# Mutating a minibinder against a bacterial PIN domain-containing protein

Target sequence: MKFYAVIDTNVIVSALLKWNSVPGVVLQAVFNGFVVPVYNDEILNEYRNVLNRPKFGFSSELISETISQIESLGVMENALETVAEAMPDPKDIVFYSIALSHGKTAETHLVTGNVKHFPANPIVVTPRQMLDILCM

Starting minibinder sequence: MTRNQEFARYVRKEARRPEAELDIAEISRQLDALEANGQGLSEDAEAAILDALIAYYYGDLDEFEELLEEAER

Predicted complex (target, then binder):
């Protein structure tokens, strides 16, 4: 059984800030093939924009390698599920919508440290909860 | 005071310095150094600190403070 996940940008940021951390292990699980990342072009552009912010201090090589691995190991989901719930940050809508859409065909989670920013839905999980699902 | 509380208070103090922004990369390096010396924070406190750093850079200072309080628990 394959597990699919839309990865909130901040989980990737946290992973790269401290590799030996719970979000770091989530990204390692993605790179080792235990979780298939799901994205669309808008999500990938968000990854590029946020990871390149100078305040994080990531090298361009690290950023490009990270995003390239997510792209090569993951799947593109272009269908956007309609989201009726109000959400404070418009950028979160795309992440949630893509996770709902892919969830129609496969078990798909949205992994985020900020679950309160999303509707109450069991597909929305913290990095620790994602690792628990993977038995890690 | 616990290590979790000490570090969260340090981050709060650094964020309040006039004319300076919180240096996220330096704080993450400090977390690595503490862990290497056997003085790492608990898993939950570390996760809260990392999320707080990100909230700070998004300008969400209420979320930043809530996450620091979570780290101190």
């Amino acid at each position: 059984m394959k597990f699919y996940a839309v990865i909130d940008t901040n989980v990737i940021v946290s992973a790269l800030l401290k590799w030996n951390s719970v979000p770091g292990v989530v990204l390692q699980a993605v790179f080792n093939g235990f979780v298939v990342p799901v994205y669309n072009d808008e999500i990938l552009n968000e990854y590029r924009n946020v990871l390149n912010r100078p305040k994080f201090g990531f090298s361009s090589e690290l950023i490009s390698e990270t995003i390239s691995q997510i792209e090569s190991l993951g799947v593109m989901e272009n269908a956007l599920e309609t989201v009726a719930e109000a959400m404070p940050d418009p950028k979160d809508i795309v992440f949630y919508s893509i996770a709902l859409s892919h969830g129609k065909t496969a078990e798909t989670h949205l992994v985020t440290g900020n679950v309160k920013h999303f509707p109450a839905n069991p597909i929305v999980v913290t990095p620790r909860q994602m690792l628990d699902i993977l038995c890690m | 005071m616990t290590r979790n509380q000490e570090f969260a208070r340090y981050v709060r103090k650094e964020a309040r310095r006039p004319e300076a922004e919180l240096d996220i990369a330096e704080i993450s390096r400090q977390l690595d150094a503490l862990e290497a010396n056997g003085q790492g924070l608990s898993e939950d406190a570390e996760a809260a600190i990392l999320d707080a750093l990100i909230a700070y850079y998004y300008g969400d200072l209420d979320e930043f403070e809530e996450l620091l309080e979570e780290a101190e628990r």

All structures and binding outcomes described here come from computer prediction, not from measurement.

## Step 1: A47M

Ala47, in the binder's helix 3, has no steady contact with the target. What does methionine do here?

Prediction: The modelled interface improves greatly, and this design becomes the current lead. Met47 rests against the target's Val22, probably covering a nonpolar surface that alanine cannot reach.

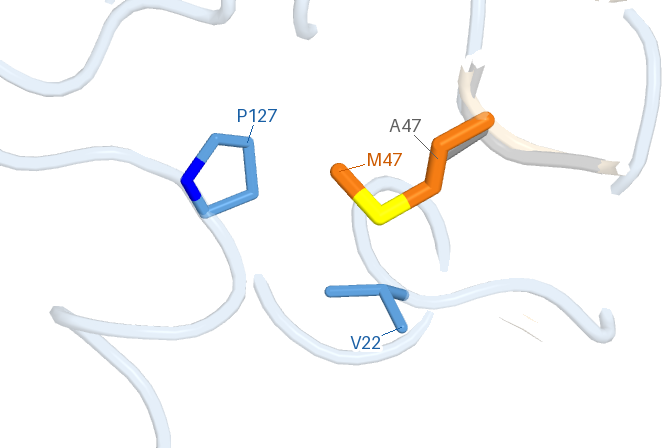
A47M with target Val22 and Pro127; close-ups show the old side chain in gray, the new in orange and target residues in blue. In every panel, a dashed line is a polar contact in that particular model; the text counts only contacts that most of the models share.

## Step 2: A25E

Binder Ala25, early in helix 2, grazes the target's Lys55 and Phe56. How does glutamate compare?

Prediction: The modelled interaction gets weaker, so the mutation is dropped. Glu25 also brushes target Gly57 but forms no salt bridge with Lys55, so its charge may go uncompensated.

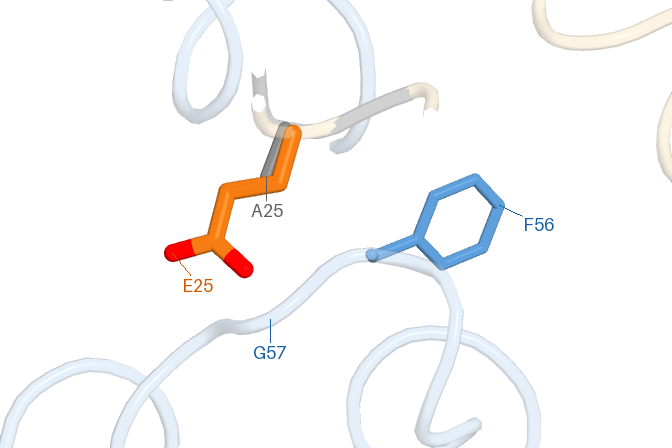
A25E with target Phe56 and Gly57.

## Step 3: E35M

Glu35, in binder helix 2, forms a salt bridge with target Lys18 and lies against target Asn20, hydrogen-bonding to it. What happens with methionine?

Prediction: The modelled interface deteriorates sharply, and the current lead stays. No reliable binding arrangement emerges. Losing the polar links may matter in this design.

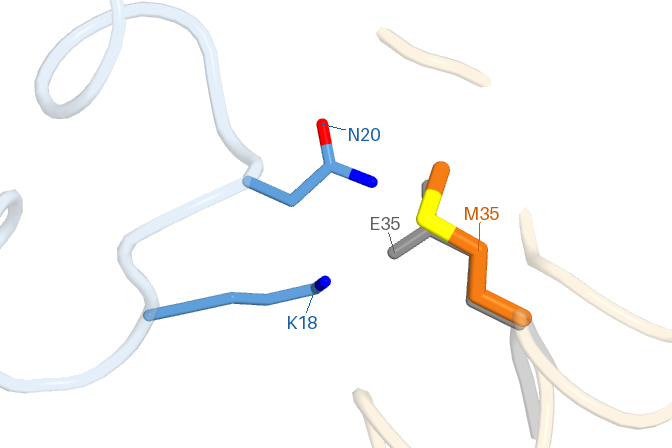
E35M with target Lys18 and Asn20.

## Step 4: L31E

Binder Leu31, in helix 2, leans on the target's Lys18. What follows from placing an acid here?

Prediction: The modelled interaction gets much weaker, and Leu31 is retained. The variant cannot be placed with confidence. Lysine has a long hydrocarbon stem, which leucine probably covers better than glutamate.

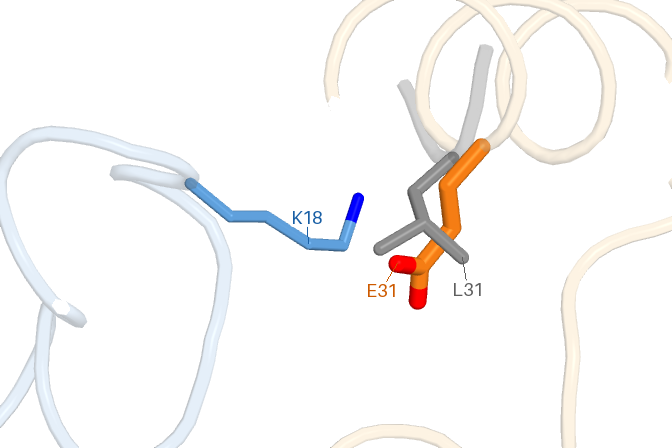
L31E with target Lys18.

## Step 5: A25Y

Binder Ala25 lies at the fringe of target Lys55 and Phe56. How does tyrosine fare?

Prediction: The modelled interface deteriorates badly, so alanine stays. Tyr25 only skims Phe56, although binder Ile54 gains contact with target Ser14. The ring may be too bulky, but the contacts do not explain so large a loss.

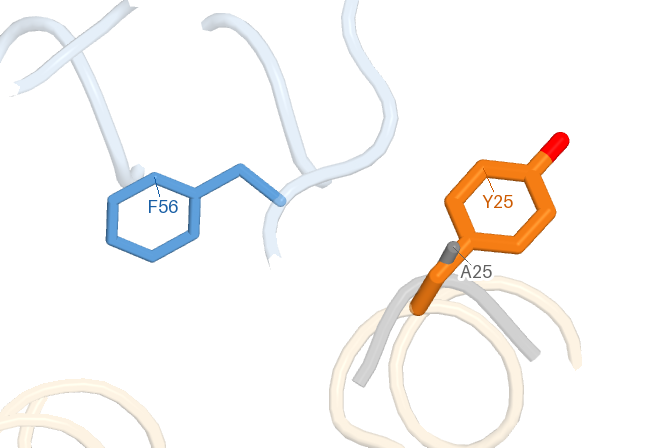
A25Y with target Phe56.

## Step 6: S28Q

Ser28, in binder helix 2, sits against the target's Leu17. What does the longer glutamine change?

Prediction: A much weaker modelled interaction rules it out. Gln28 keeps the contact and hydrogen-bonds to Leu17's backbone, so the contacts alone do not account for the result. Space here may be tight.

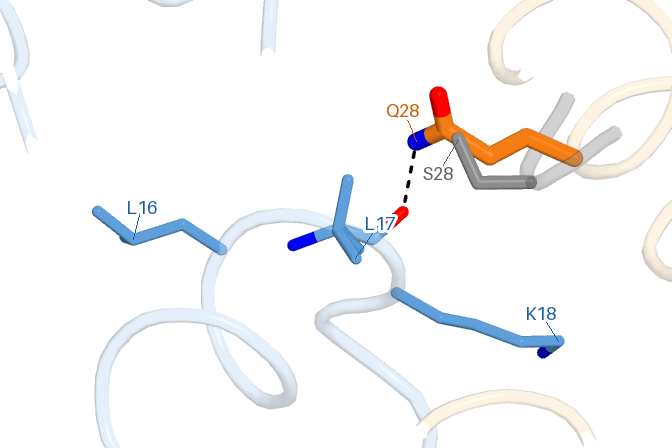
S28Q with target Leu16, Leu17 and Lys18.

## Step 7: E21Y

From a binder loop, Glu21 makes a salt bridge with target Lys55. What is the effect of tyrosine?

Prediction: The modelled interface deteriorates severely, and Glu21 remains. The variant finds no dependable position on the target, suggesting that the charge pair helps anchor this loop.

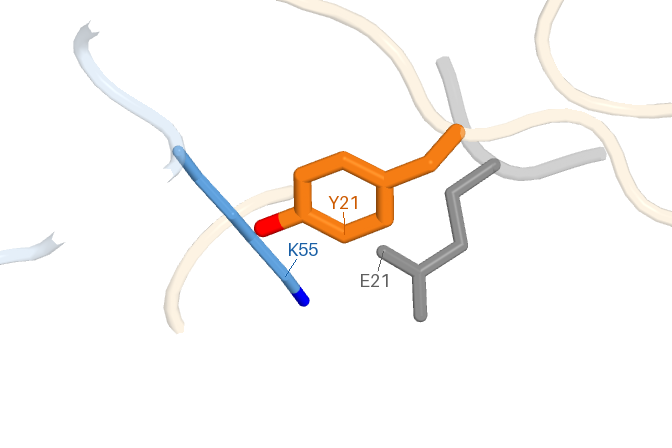
E21Y, laid onto the earlier design's pose, with target Lys55.

## Step 8: A25P

Binder Ala25 makes only glancing contact with target Lys55 and Phe56. What does proline bring?

Prediction: The modelled interaction gets stronger, making this the current lead, with Met47 and Pro25. Proline merely brushes the same residues and target Gly57. Being compact and rigid, it may steady the start of helix 2 without the charge of glutamate or the bulk of tyrosine.

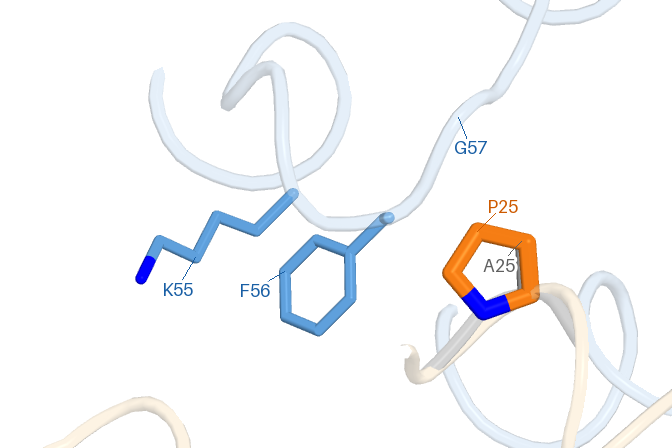
A25P with target Lys55, Phe56 and Gly57.

## Step 9: E43D

Glu43, in binder helix 3, touches target Val22 and forms a salt bridge with target Arg128. Does shortening it to aspartate matter?

Prediction: The modelled interface is about as good as before, and the current lead stands. Asp43 preserves both contacts, while binder Leu50 picks up target Leu17. Either acid seems able to reach the arginine.

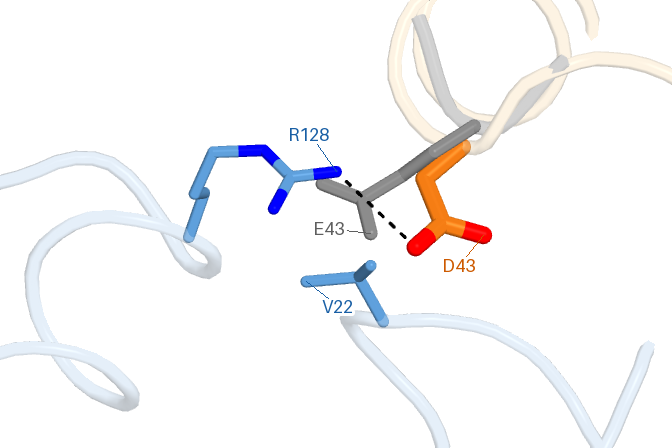
E43D with target Val22 and Arg128.

## Step 10: L50F

Binder Leu50, in helix 3, nestles against the target's Ser14 and Lys18. How does phenylalanine perform?

Prediction: The modelled interaction gets far weaker, so leucine is kept. Phe50 adds contact with target Leu17, but binder Ser28 loses that residue and binder Glu35 no longer lies against target Asn20. The ring may be pushing helix 2 aside.

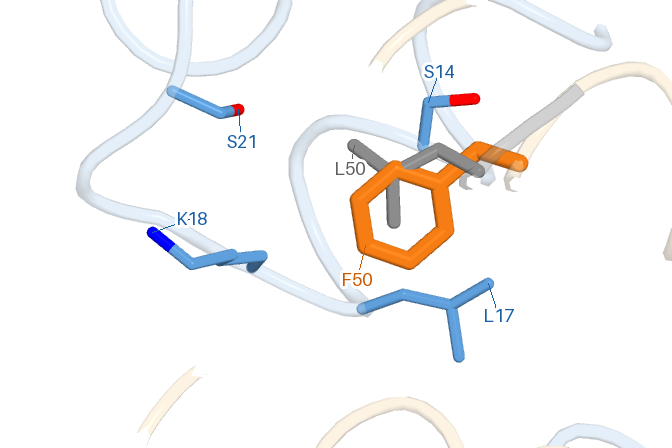
L50F with target Ser14, Leu17, Lys18 and Ser21.

## Step 11: Y57E

Tyr57, in binder helix 3, contacts target Arg53, Lys55 and Phe56 and hydrogen-bonds to Arg53. What happens when glutamate replaces it?

Prediction: The modelled interface improves, and Glu57 joins Met47 and Pro25 in the current lead. It touches the same residues and makes a salt bridge and a backbone hydrogen bond with Arg53. Binder Leu50 gains target Leu17 and binder Ile54 gains target Ser14 and Phe56, though binder Glu35 stops resting on target Asn20. An acid probably suits this basic patch and may let the helix settle closer.

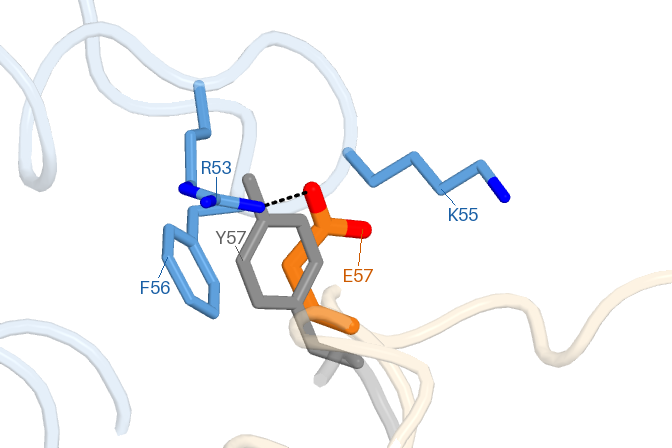
Y57E with target Arg53, Lys55 and Phe56.

## Step 12: E46R

Glu46, in binder helix 3, lies along target Lys18 and forms a salt bridge with it. What does reversing the charge do?

Prediction: The modelled interaction gets drastically weaker, and Glu46 stays. No trustworthy complex is predicted, plausibly because arginine replaces attraction to Lys18 with repulsion.

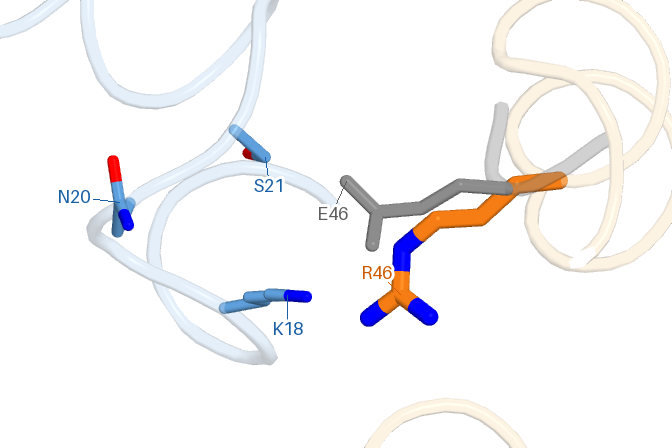
E46R with target Lys18, Asn20 and Ser21.

## Step 13: E43L

Binder Glu43 contacts target Val22 and pairs with target Arg128. How does nonpolar leucine compare?

Prediction: The modelled interface changes little, and the mutation is not adopted. Leu43 keeps the Val22 contact without the salt bridge, which therefore appears dispensable.

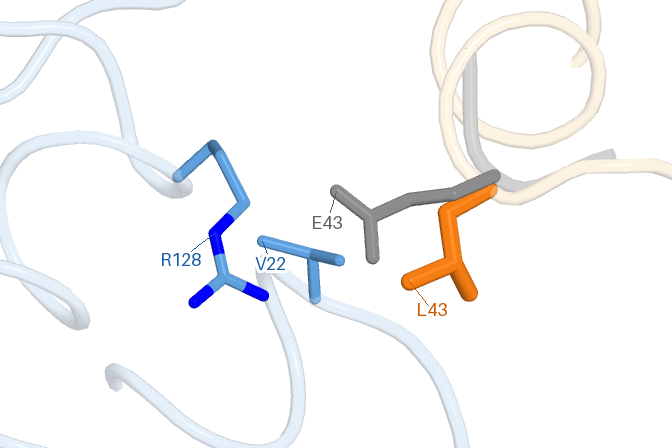
E43L with target Val22 and Arg128.

## Step 14: D32K

Asp32, in binder helix 2, touches target Lys18 and makes a salt bridge with it. What comes of a lysine here?

Prediction: The modelled interaction holds roughly steady, as does the current lead. Lys32 still touches Lys18, but the bridge is gone. Binder Glu35 and Glu46 may supply enough negative charge.

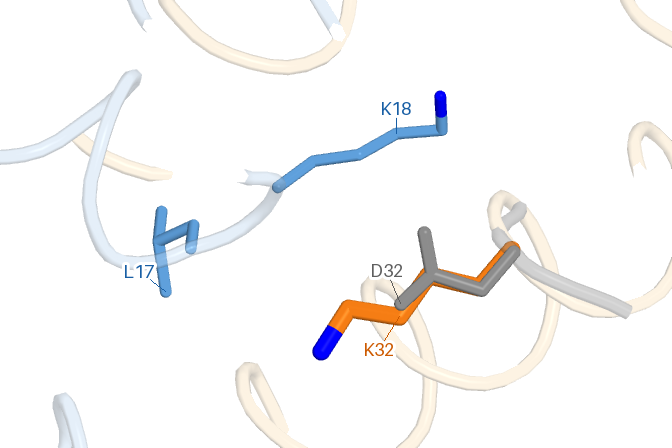
D32K with target Leu17 and Lys18.

## Step 15: M47D

In the current lead, binder Met47 rests on target Val22 and Pro127. What does aspartate do?

Prediction: The modelled interface is essentially unchanged, and Met47 stays. Asp47 loses Pro127 but keeps Val22. Reaching Val22 may matter more than being nonpolar, or the later mutations may have reduced reliance on this position.

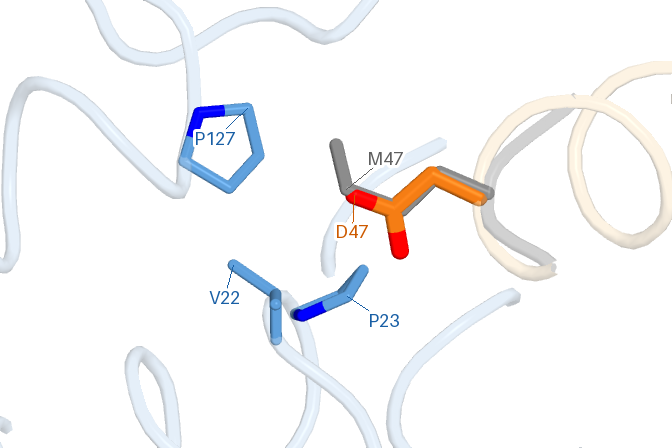
M47D with target Val22, Pro23 and Pro127.

## Step 16: E35L

Binder Glu35 retains its salt bridge to target Lys18 and hydrogen bond to target Asn20. How does leucine fare?

Prediction: The modelled interface deteriorates, so the mutation is discarded. Leu35 touches only Asn20, and binder Ile54 loses target Ser14. Losing all contact between this position and Lys18 may be the cost.

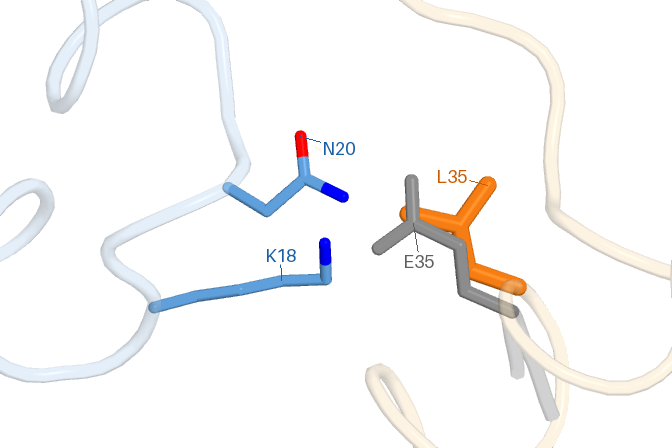
E35L with target Lys18 and Asn20.

## Step 17: E66P

Glu66, in binder helix 4, forms a salt bridge with target Lys116. What is the effect of proline?

Prediction: The modelled interaction stays about level, and Glu66 is kept. Pro66 has no lasting target contact. Since even a helix-disrupting residue is tolerated, this site is probably peripheral.

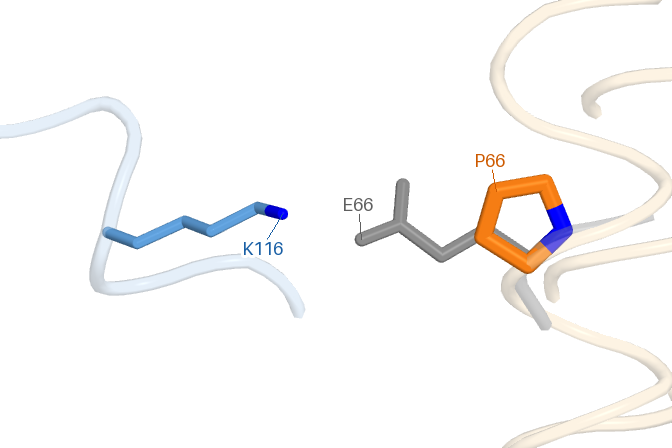
E66P with target Lys116.

## Step 18: E35M

Binder Glu35 links to target Lys18 and Asn20. What does methionine do now that Pro25 and Glu57 are present?

Prediction: The modelled interface is about the same, and the current lead stands. Met35 makes neither polar link but touches both residues, perhaps because it reaches farther than leucine. The contrast with step 3 suggests that the improved design depends less on those links.

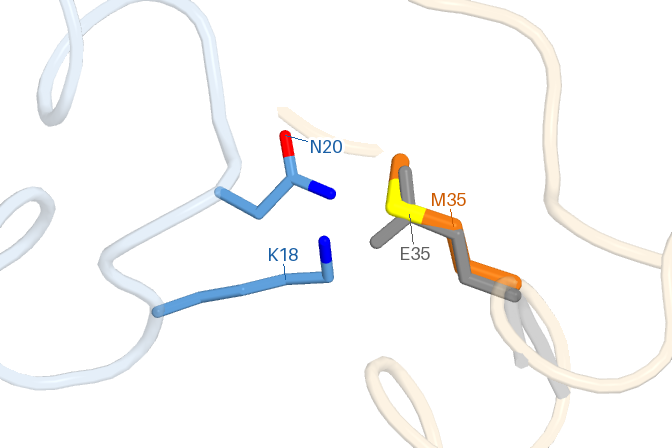
E35M with target Lys18 and Asn20.

## Step 19: Y58Q

Tyr58, in binder helix 3, contacts target Asn10, Val50 and Arg53 and hydrogen-bonds to Asn10. How does glutamine compare?

Prediction: The modelled interaction barely shifts, and Tyr58 remains. Gln58 only grazes Asn10 and Arg53, binder Ile54 loses target Ser14, and binder Glu57 loses its backbone hydrogen bond to Arg53. The contacts do not explain why this costs so little.

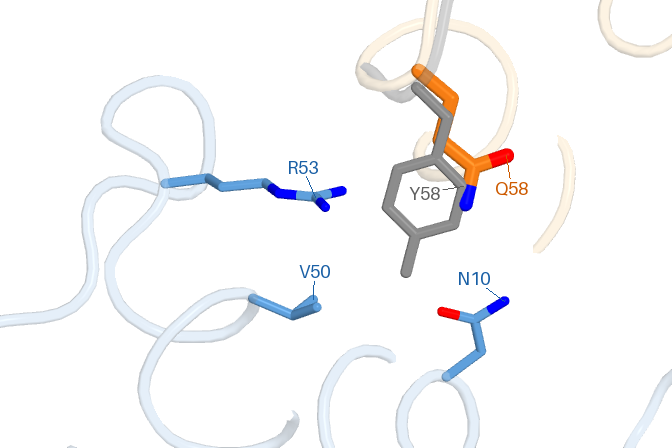
Y58Q with target Asn10, Val50 and Arg53.

## The resulting design

The best design carries A47M, A25P and Y57E. Its modelled interface is confidently predicted and greatly improved over the start.

Final sequence: MTRNQEFARYVRKEARRPEAELDIPEISRQLDALEANGQGLSEDAEMAILDALIAYEYGDLDEFEELLEEAER

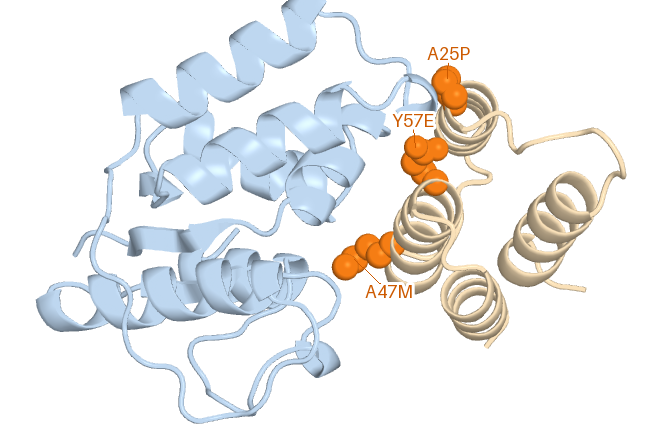
The final complex, with the target in pale blue, the binder in pale orange and side chains that differ from the start as orange spheres.

## What this target wants from a binder

The predictions favor surrounding the target's Lys18 with both nonpolar and acidic side chains: leucine at binder positions 31 and 50, and glutamate at 46 and 35. Methionine can replace Glu35, but only in the improved design. Binder Ile24 and Ile54 add nonpolar contact around target Leu17, Val13 and Phe56, though neither is tested by mutation.

The target's basic Arg53 and Lys55 patch favors glutamate at binder positions 57 and 21. Elsewhere on the binder, the predictions prefer proline at 25, a small residue at 28, and a side chain at 47 that reaches target Val22. Binder positions 32, 43, 58 and 66 tolerate the single changes tried.

The predictions argue against aromatic rings at binder positions 21, 25 and 50, glutamate at 25 or 31, glutamine at 28, leucine at 35 and a positive charge at 46.